Substitutions in a nanobody against an Enterobacteriaceae Hpt domain-containing protein

Target sequence: MSETSRAAFDEKRLAVLAQGNRSLMLTALRDAQRENRRDLEAARVAAREENYPSVKHHIHRLNGTAQLLGANELVNIAQRLEDRLPDAISTTELINVLDQIESSLNKLEQSIECFQS

Starting nanobody, numbered sequentially rather than by an antibody scheme: QVQLVETGGGLVQAGGSLRLSCAASGRITDSTVLAWFRQAPGTEREFVALIIFEDFAIYADSVKGRFVISRDNDKNMAYLQMNSLKSEDTAIYYCGALPLRLGPGQPPGDLRWYWGQGTQVTVSS

The predicted pose of the binder on its target:
């Protein structure tokens, strides 16, 4: 298995953005996660409607938010999916990748919980 | 590769409002982060707000509820509406840009902020 669990976000990048303010770093992480889950849900709705351009739009947004956090696993999954949309993926494969994105968001959530304790 | 010009600074009384504008040019996409930072004399540069896409914004606690960041992606403009201004908001306000990708197929690399020259906001009592 080539997939390896890593640190789920880049604390140093966030510290530069927040000038070391831990409360602001947590706000950025929580706000970004809320945005990520909204985009994943919108992507799932679009996928059920076979609106693949709309799926690509939401994955593009999720990719950008993941890059802001330095969430490298999520970036890699989102980038590979975005490159295949709208033309090169079946609905079944798309749903499977969206499930992988959800799994990666759950790992990111766990990392955020650890960071705040 | 990104140039930023801030406008709209000035002198305003406490409780007043002011709107800053930032014109961005160069390699800008909807996934370029646009942000405002500020620096008062004798302090380090402080994050104020950022926006990505049209509508995802993050604010510093000190400005939540008083400041609103927005952007117009067609014009490559970012704005900062500052309401209920306080003397502690006095600072030079800098527009910043952080491109998250430099182009199609580019791997994530070292990210770098680009900065404007700043615009002075002075809040008097």
């Amino acid at each position: 298995m080539s997939e390896t669990s890593r640190a789920a976000f880049d604390e140093k990048r966030l510290a530069v953005l927040a000038q070391g303010n831990r409360s602001l770093m947590l706000t950025a992480l929580r706000d970004a996660q809320r945005e990520n889950r909204r985009d994943l849900e919108a992507a799932r709705v679009a996928a059920r409607e076979e609106n693949y351009p709309s799926v690509k739009h939401h994955i593009h947004r999720l990719n950008g938010t993941a890059q802001l956090l330095g969430a490298n696993e999520l970036v890699n999954i989102a980038q590979r999916l975005e490159d295949r949309l709208p033309d090169a993926i079946s609905t079944t494969e798309l749903i499977n990748v969206l499930d992988q994105i959800e799994s990666s968001l759950n790992k990111l959530e766990q990392s955020i919980e650890c960071f705040q304790s | 590769q990104v140039q930023l010009v801030e406008t709209g600074g000035g002198l305003v009384q406490a409780g007043g409002s002011l709107r800053l504008s930032c014109a961005a040019s160069g390699r800008i996409t909807d996934s370029t982060v646009l942000a405002w930072f500020r620096q008062a004399p004798g302090t380090e540069r402080e994050f104020v707000a950022l926006i990505i896409f049209e509508d995802f914004a993050i604010y510093a606690d000190s400005v939540k509820g008083r400041f609103v960041i927005s952007r117009d992606n067609d014009k490559n403009m970012a704005y900062l509406q500052m309401n209920s201004l306080k003397s502690e908001d006095t600072a030079i306000y800098y527009c910043g840009a952080l491109p998250l990708r430099l182009g199609p197929g580019q791997p994530p690399g070292d990210l770098r902020w680009y900065w404007g020259q700043g615009t002075q906001v002075t809040v008097s009592s």

All structures and binding effects here are computed estimates that only experiments could confirm.

Scoring of I52Y with R101K places the mutant above the starting design in predicted binding. In CDR2, I52 only grazes target G64, whereas the larger tyrosine rests against both G64 and L68. In CDR3, lysine gives up the faint contacts of R101 with target Q67 and Q79. The pose shifts: binder E54 gains a salt bridge to target R61, binder F56 and L98 reach target L68 and V16, respectively, and binder D30 loses its hydrogen bond to target H60. Fuller packing may explain the gain, though neither substitution is isolated. This mutant becomes the template.

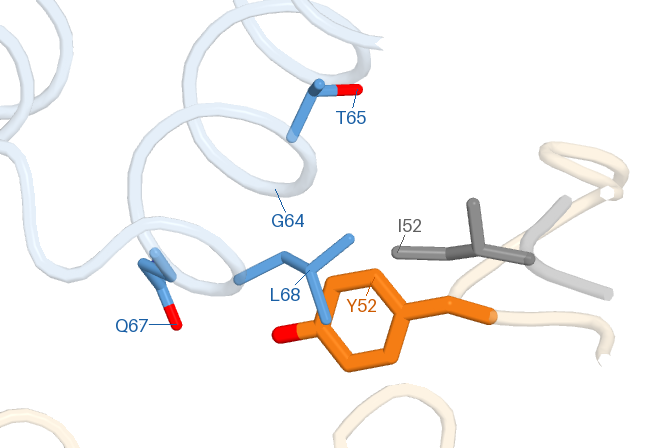
I52Y beside target G64, T65, Q67 and L68, with the old side chain in gray, the new one in orange and target residues in blue. Here and below, any dashes link polar atoms that lie close in one sampled model; the text follows the consensus of the predictions, so the two can differ.

With F53R and W113Y, the modelled complex seems more tightly bound. F53 in CDR2 lies against target H60, R61 and G64. Arginine instead hydrogen bonds to T65 and the R61 backbone, at the price of nearing R61's positive charge. In CDR3, Y113 keeps tryptophan's packing on target L17 and Q19 and its bond to the L17 backbone, but not the bond to V16. Binder I58 gains target T27, and binder E54 loses its salt bridge. The new hydrogen bonds may outweigh these losses, and both substitutions enter the template.

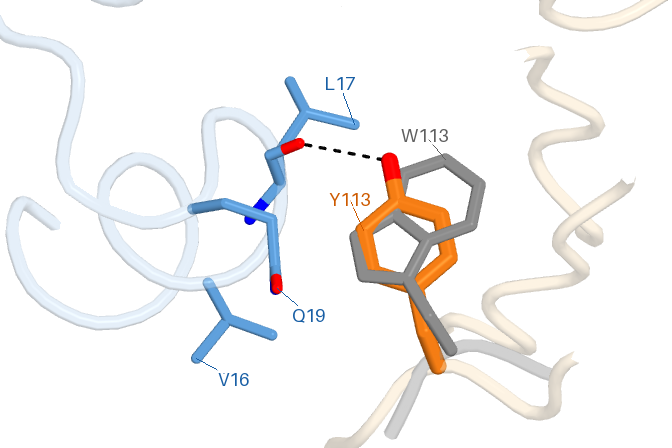
W113Y with target V16, L17 and Q19.

Mutant I58K; predicted target binding is diminished. I58 in CDR2 covers target L24, T27 and A28. Lysine keeps the first two and forms a salt bridge with target D31, but leaves A28. An exposed ion pair probably does not repay the loss of a branched hydrophobic side chain on this largely nonpolar patch. The template is unchanged.

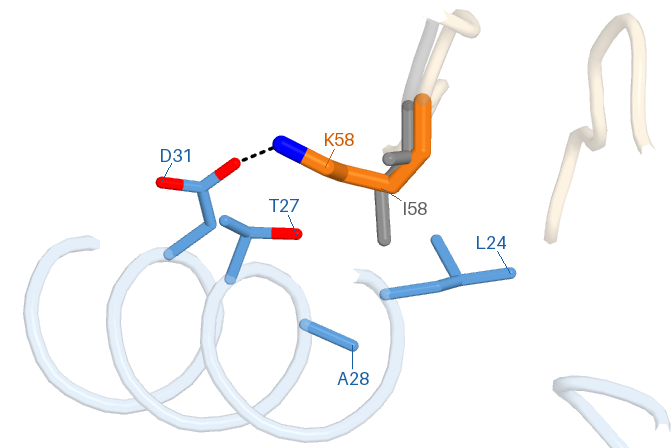
I58K with target L24, T27, A28 and D31.

Scoring of L50F with D55E, both in CDR2, puts predicted binding below that of the template. Phenylalanine keeps leucine's contact with target L17 and adds L68. Glutamate, one carbon longer than aspartate, touches target R61 without the salt bridge that D55 makes. Binder R53 gains target G64 and eases away from R61's charge. The lost ion pair is a plausible cost, although the bulkier F50 could also contribute. Neither is kept.

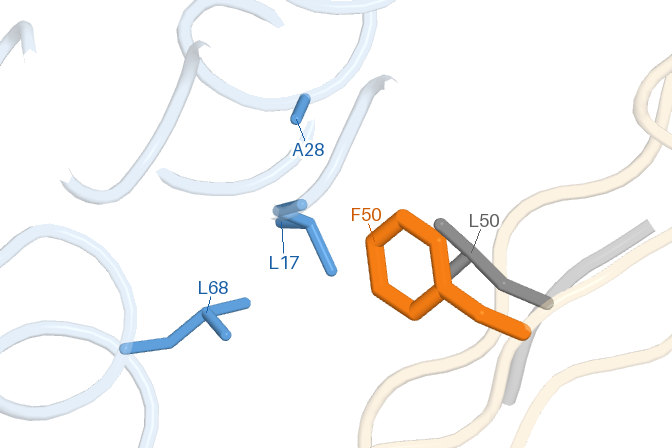
L50F with target L17, A28 and L68.

With Y52L and R53F, the complex is predicted to be more loosely bound. In the template, Y52 hydrogen bonds to the target G64 backbone and packs against G64 and L68, while leucine touches T65 instead. F53 lies on target R61 and G64 but cannot make arginine's hydrogen bonds. Binder D30 regains target H60 and binder L100 meets Q67, while some packing on target V16 and T27 disappears. Losing polar contacts at two adjacent positions may be the cost, and the template stands.

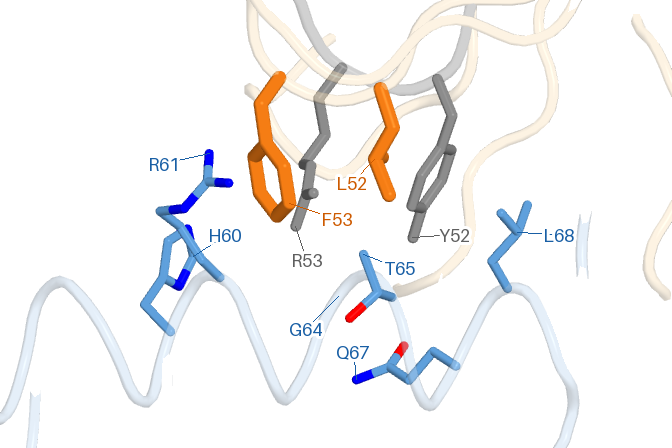
Y52L and R53F with target H60, R61, G64, T65, Q67 and L68.

Mutant F56M with L111F; computed target binding is greatly diminished. F56 in CDR2 spans target D31, A32, E35 and L68, and methionine trades E35 for T65. In CDR3, F111 touches target R13 and V16 just as leucine does. Such modest contact changes do not explain so large a drop, though a flexible chain may fill the space less well than a flat ring. Both are dropped.

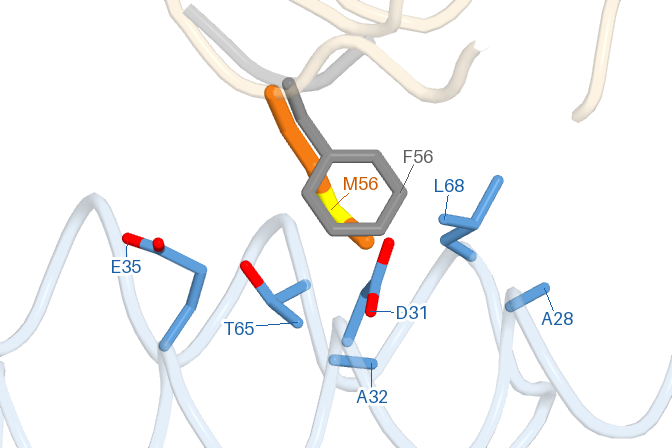
F56M with target A28, D31, A32, E35, T65 and L68.

Scoring of R53W with L111R gives weaker predicted binding than the template. Tryptophan replaces arginine's hydrogen bonds with one to the target H60 backbone and lies against H60, G64 and Q67. R111 gives up leucine's packing on target R13 and V16 and brings a positive charge close to R13. Lost packing and repulsion offer a likely explanation, but tryptophan's share is unknown. The template stays.

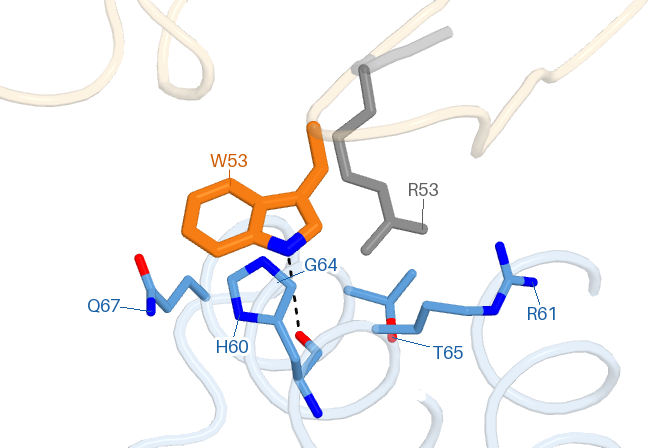
R53W with target H60, R61, G64, T65 and Q67.

With L50R and D55Y, the modelled complex seems far more loosely bound. R50 still touches target L17, but places a charge against a hydrophobic side chain. Y55 rests on target R61 without aspartate's salt bridge, and binder R53 loses both its hydrogen bonds. Each substitution appears to mismatch the chemistry opposite it, and neither is carried forward.

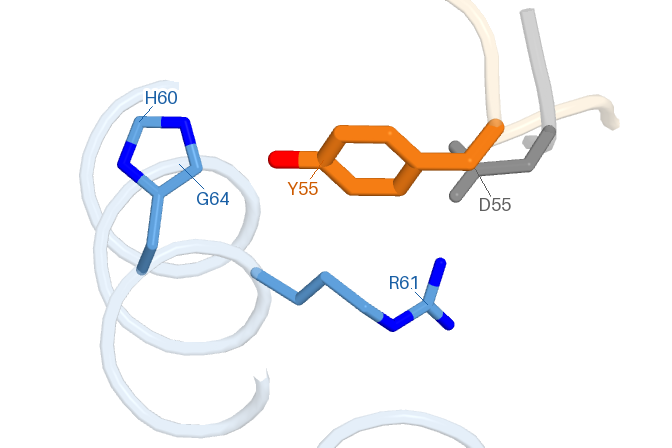
D55Y with target H60, R61 and G64.

Mutant R53S with L100R; expected target binding is sharply diminished. Serine seems too short to reach arginine's partners, target R61 and T65. L100 in CDR3 sits against target R13 and L68, whereas R100 finds no stable contact, perhaps because neither a positive nor a nonpolar neighbor suits it. Binder V33 also leaves target L17. Both loops lose contacts, and the template is retained.

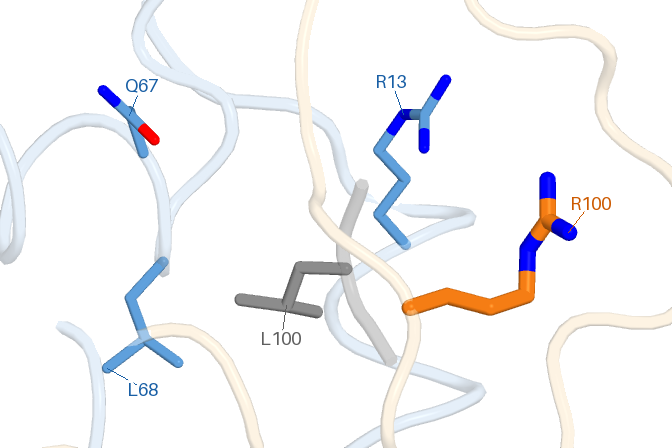
L100R with target R13, Q67 and L68.

Scoring of R53N with I58V sets the mutant below the template in predicted binding. Asparagine merely brushes target G64 and makes neither of arginine's hydrogen bonds. Valine, one carbon smaller than isoleucine, keeps target T27 and A28 but no longer reaches L24. Binder V33 leaves target L17, and binder Y52 loses its bond to G64. Reach seems to be lacking at both positions, and neither substitution is kept.

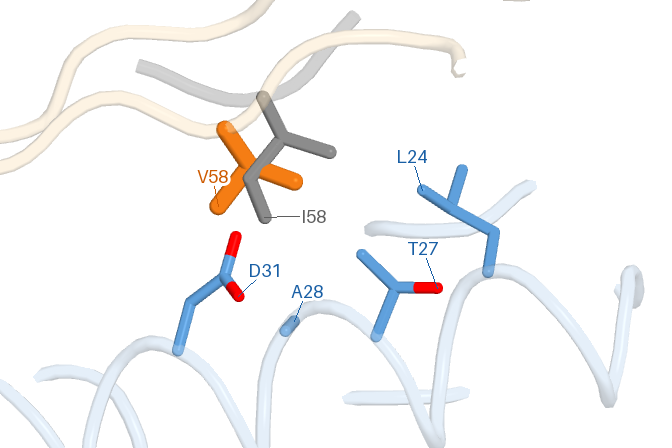
I58V with target L24, T27, A28 and D31.

With F56M alone, the complex is predicted to be much more loosely bound. Methionine touches target A32, T65 and L68 but leaves phenylalanine's partners D31 and E35. Binder Y52 and R53 lose their hydrogen bonds to target G64 and T65, respectively. This substitution is thus enough for a large drop without L111F, which suggests that the ring both fills its site and steadies the surrounding loop. The template keeps F56.

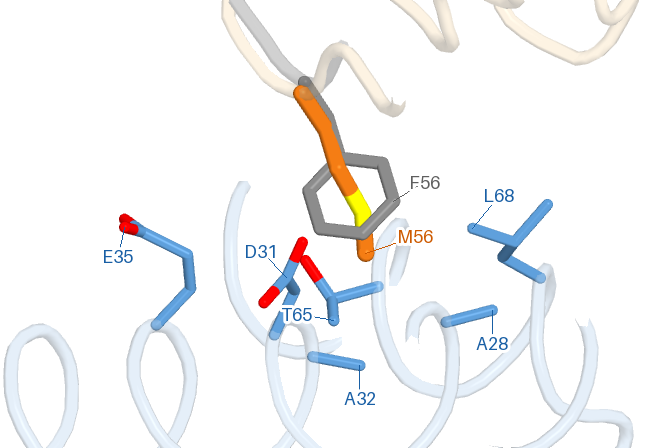
F56M with target A28, D31, A32, E35, T65 and L68.

Mutant V33R with K101N; modelled target binding is greatly diminished. V33 in CDR1 touches target L17, while the long, charged arginine lies on L68 instead. Position 101 only exchanges a glancing contact with target Q67 for one with R13. Binder L100 loses target L68, binder L111 loses R13, and binder I58 loses T27. Arginine may be crowding the hydrophobic center, although the pair cannot be separated. The template is unchanged.

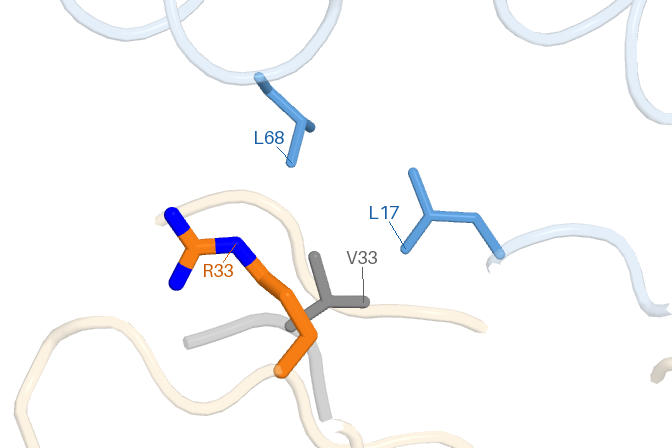
V33R with target L17 and L68.

Scoring of R53P with F56L leaves predicted binding far below that of the template. Proline has no side-chain donor to replace arginine's hydrogen bonds and makes no lasting contact. Leucine holds only target E35, giving up phenylalanine's D31, A32 and L68. The pose shifts, and binder Y52 loses its bond to target G64. A constrained backbone and a smaller anchor could both unsettle CDR2. Neither is kept.

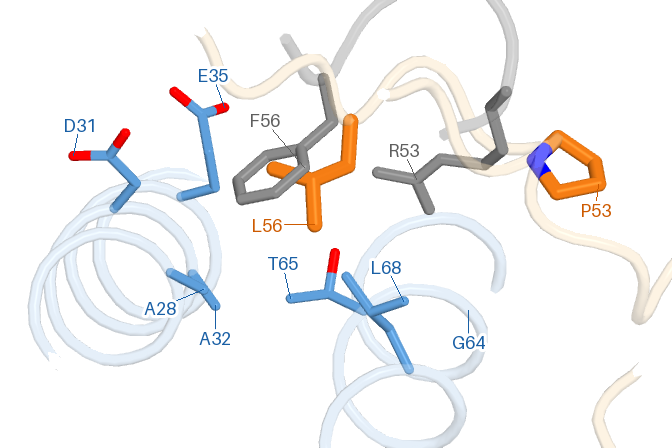
R53P and F56L with target A28, D31, A32, E35, G64, T65 and L68.

With R53W and Y113F, the computed complex seems far more loosely bound. Tryptophan again leaves arginine's partners for target H60, G64 and Q67. F113 lies on target V16 and L17 but leaves Q19 and, lacking the hydroxyl, loses the bond to the L17 backbone. Binder Y52 also loses its bond to target G64. The drop exceeds that of R53W with L111R, which suggests that the hydroxyl matters, though Y113F is not tested alone. The template stands.

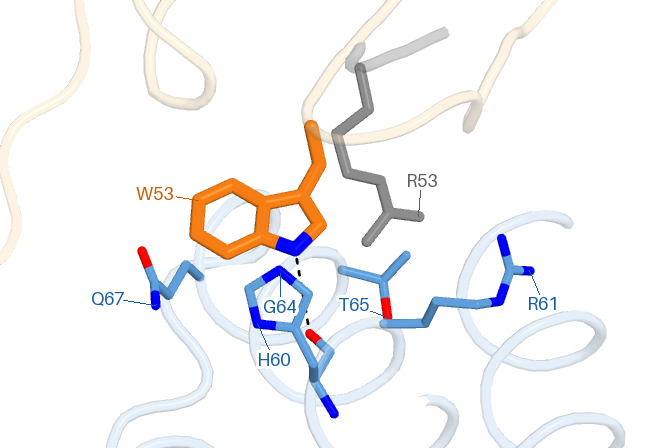
R53W with target H60, R61, G64, T65 and Q67.

Mutant F56L with L100N; predicted target binding is sharply diminished. L56 keeps target L68 but moves from D31, A32 and E35 to G64 and T65. The small, polar N100 loses leucine's hold on target R13 and L68. In the shifted pose, binder Y52 and R53 trade their bonds to the target backbone for bonds to Q67 and H60, respectively. These apparently cannot make up for the lost hydrophobic packing, and both substitutions are dropped.

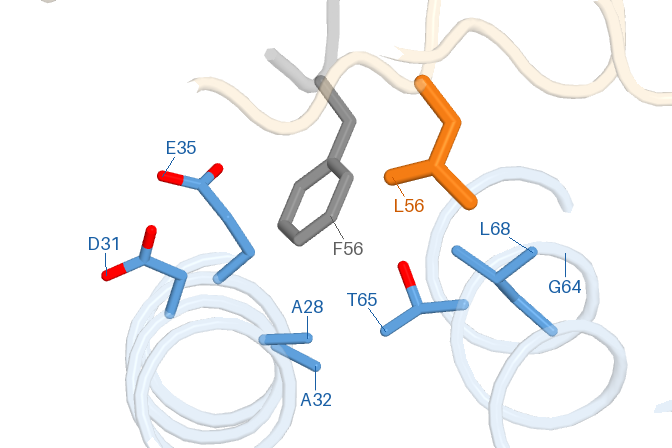
F56L with target A28, D31, A32, E35, G64, T65 and L68.

Scoring of L50S with D55N places predicted binding far below the template's. Serine loses leucine's contact with target L17. Asparagine has nearly the shape of aspartate but no charge, and touches target R61 without a salt bridge. Binder Y52 and R53 lose their bonds to the target backbone. All the replacements of D55 lose that ion pair and fare worse, but each comes with a change at 50, so the cause remains uncertain. The template stays.

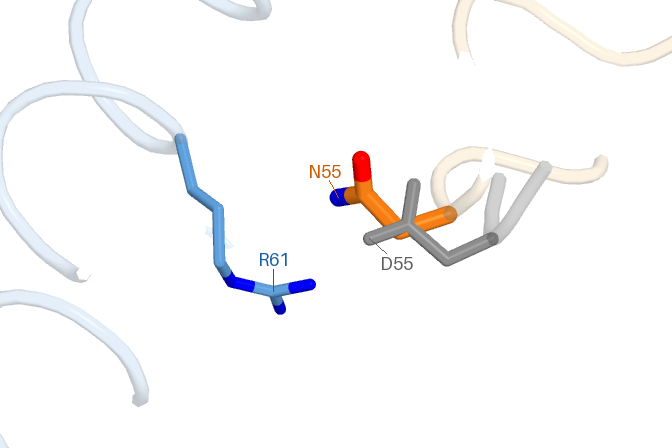
D55N with target R61.

With Y52L alone, the modelled complex seems more tightly bound. Leucine gives up tyrosine's contacts with target G64 and L68 and settles on T65. Binder R53 exchanges its hydrogen bonds for salt bridges to target E35 and D39, and binder D30 regains its bond to target H60, although binder L98 leaves V16. The smaller residue may let its neighbor reach the acidic patch. This would also explain why Y52L fares worse alongside R53F, which has no charge to offer. Y52L joins the template.

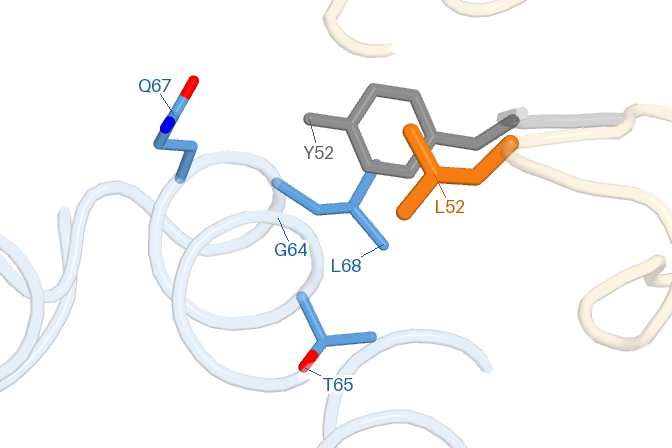
Y52L with target G64, T65, Q67 and L68.

Mutant R53N with K101E; computed target binding is diminished relative to the new template. Asparagine makes no steady contact, forfeiting arginine's salt bridges to target E35 and D39. E101 rests on target Q67, which lysine only skims, and binder I58 loses target T27. The missing salt bridges are the likelier cost, and neither substitution is kept.

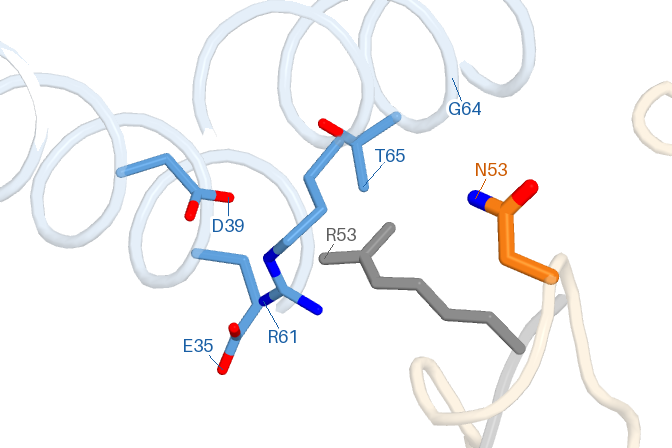
R53N with target E35, D39, R61, G64 and T65.

The best design overall is the template that follows the single Y52L substitution. It differs from the start by I52L, F53R, R101K and W113Y, has a confidently modelled interface, and is predicted to bind far better.

Final sequence: QVQLVETGGGLVQAGGSLRLSCAASGRITDSTVLAWFRQAPGTEREFVALILREDFAIYADSVKGRFVISRDNDKNMAYLQMNSLKSEDTAIYYCGALPLKLGPGQPPGDLRYYWGQGTQVTVSS

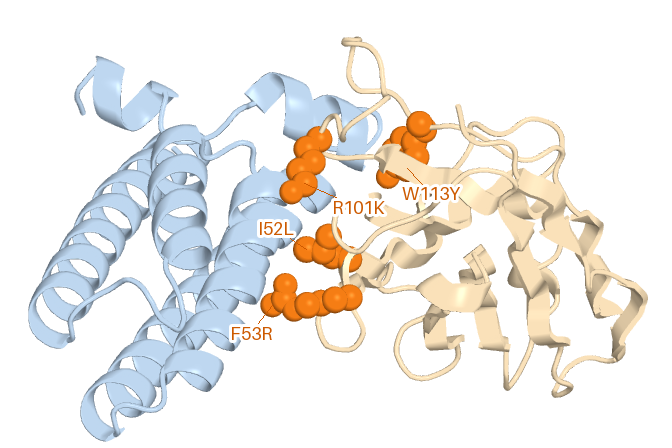
The whole final complex, with the target in pale blue, the binder in pale orange and side chains that differ from the start as orange spheres.

The predictions favor a hydrophobic center with well-placed polar groups around it. The clearest preferences lie in CDR2: phenylalanine at 56 against target D31, A32, E35, T65 and L68; isoleucine at 58 over target L24, T27 and A28; and leucine at 52 on target T65, beside an arginine at 53 that reaches target E35 and D39.

On the evidence of paired substitutions only, they also favor aspartate at 55 opposite target R61 and tyrosine at 113 bonding to the target L17 backbone. Aliphatic residues appear to suit 33 and 50 against target L17, 100 against target Q67 and L68, and 111 against target R13 and V16. Position 101 contributes little direct contact.

The predictions disfavor replacing the ring at 56, shortening or neutralizing 53, and losing the ion pair at 55. They also disfavor positive charges on the hydrophobic patches or beside target R13, even when, as at 58, a new salt bridge forms.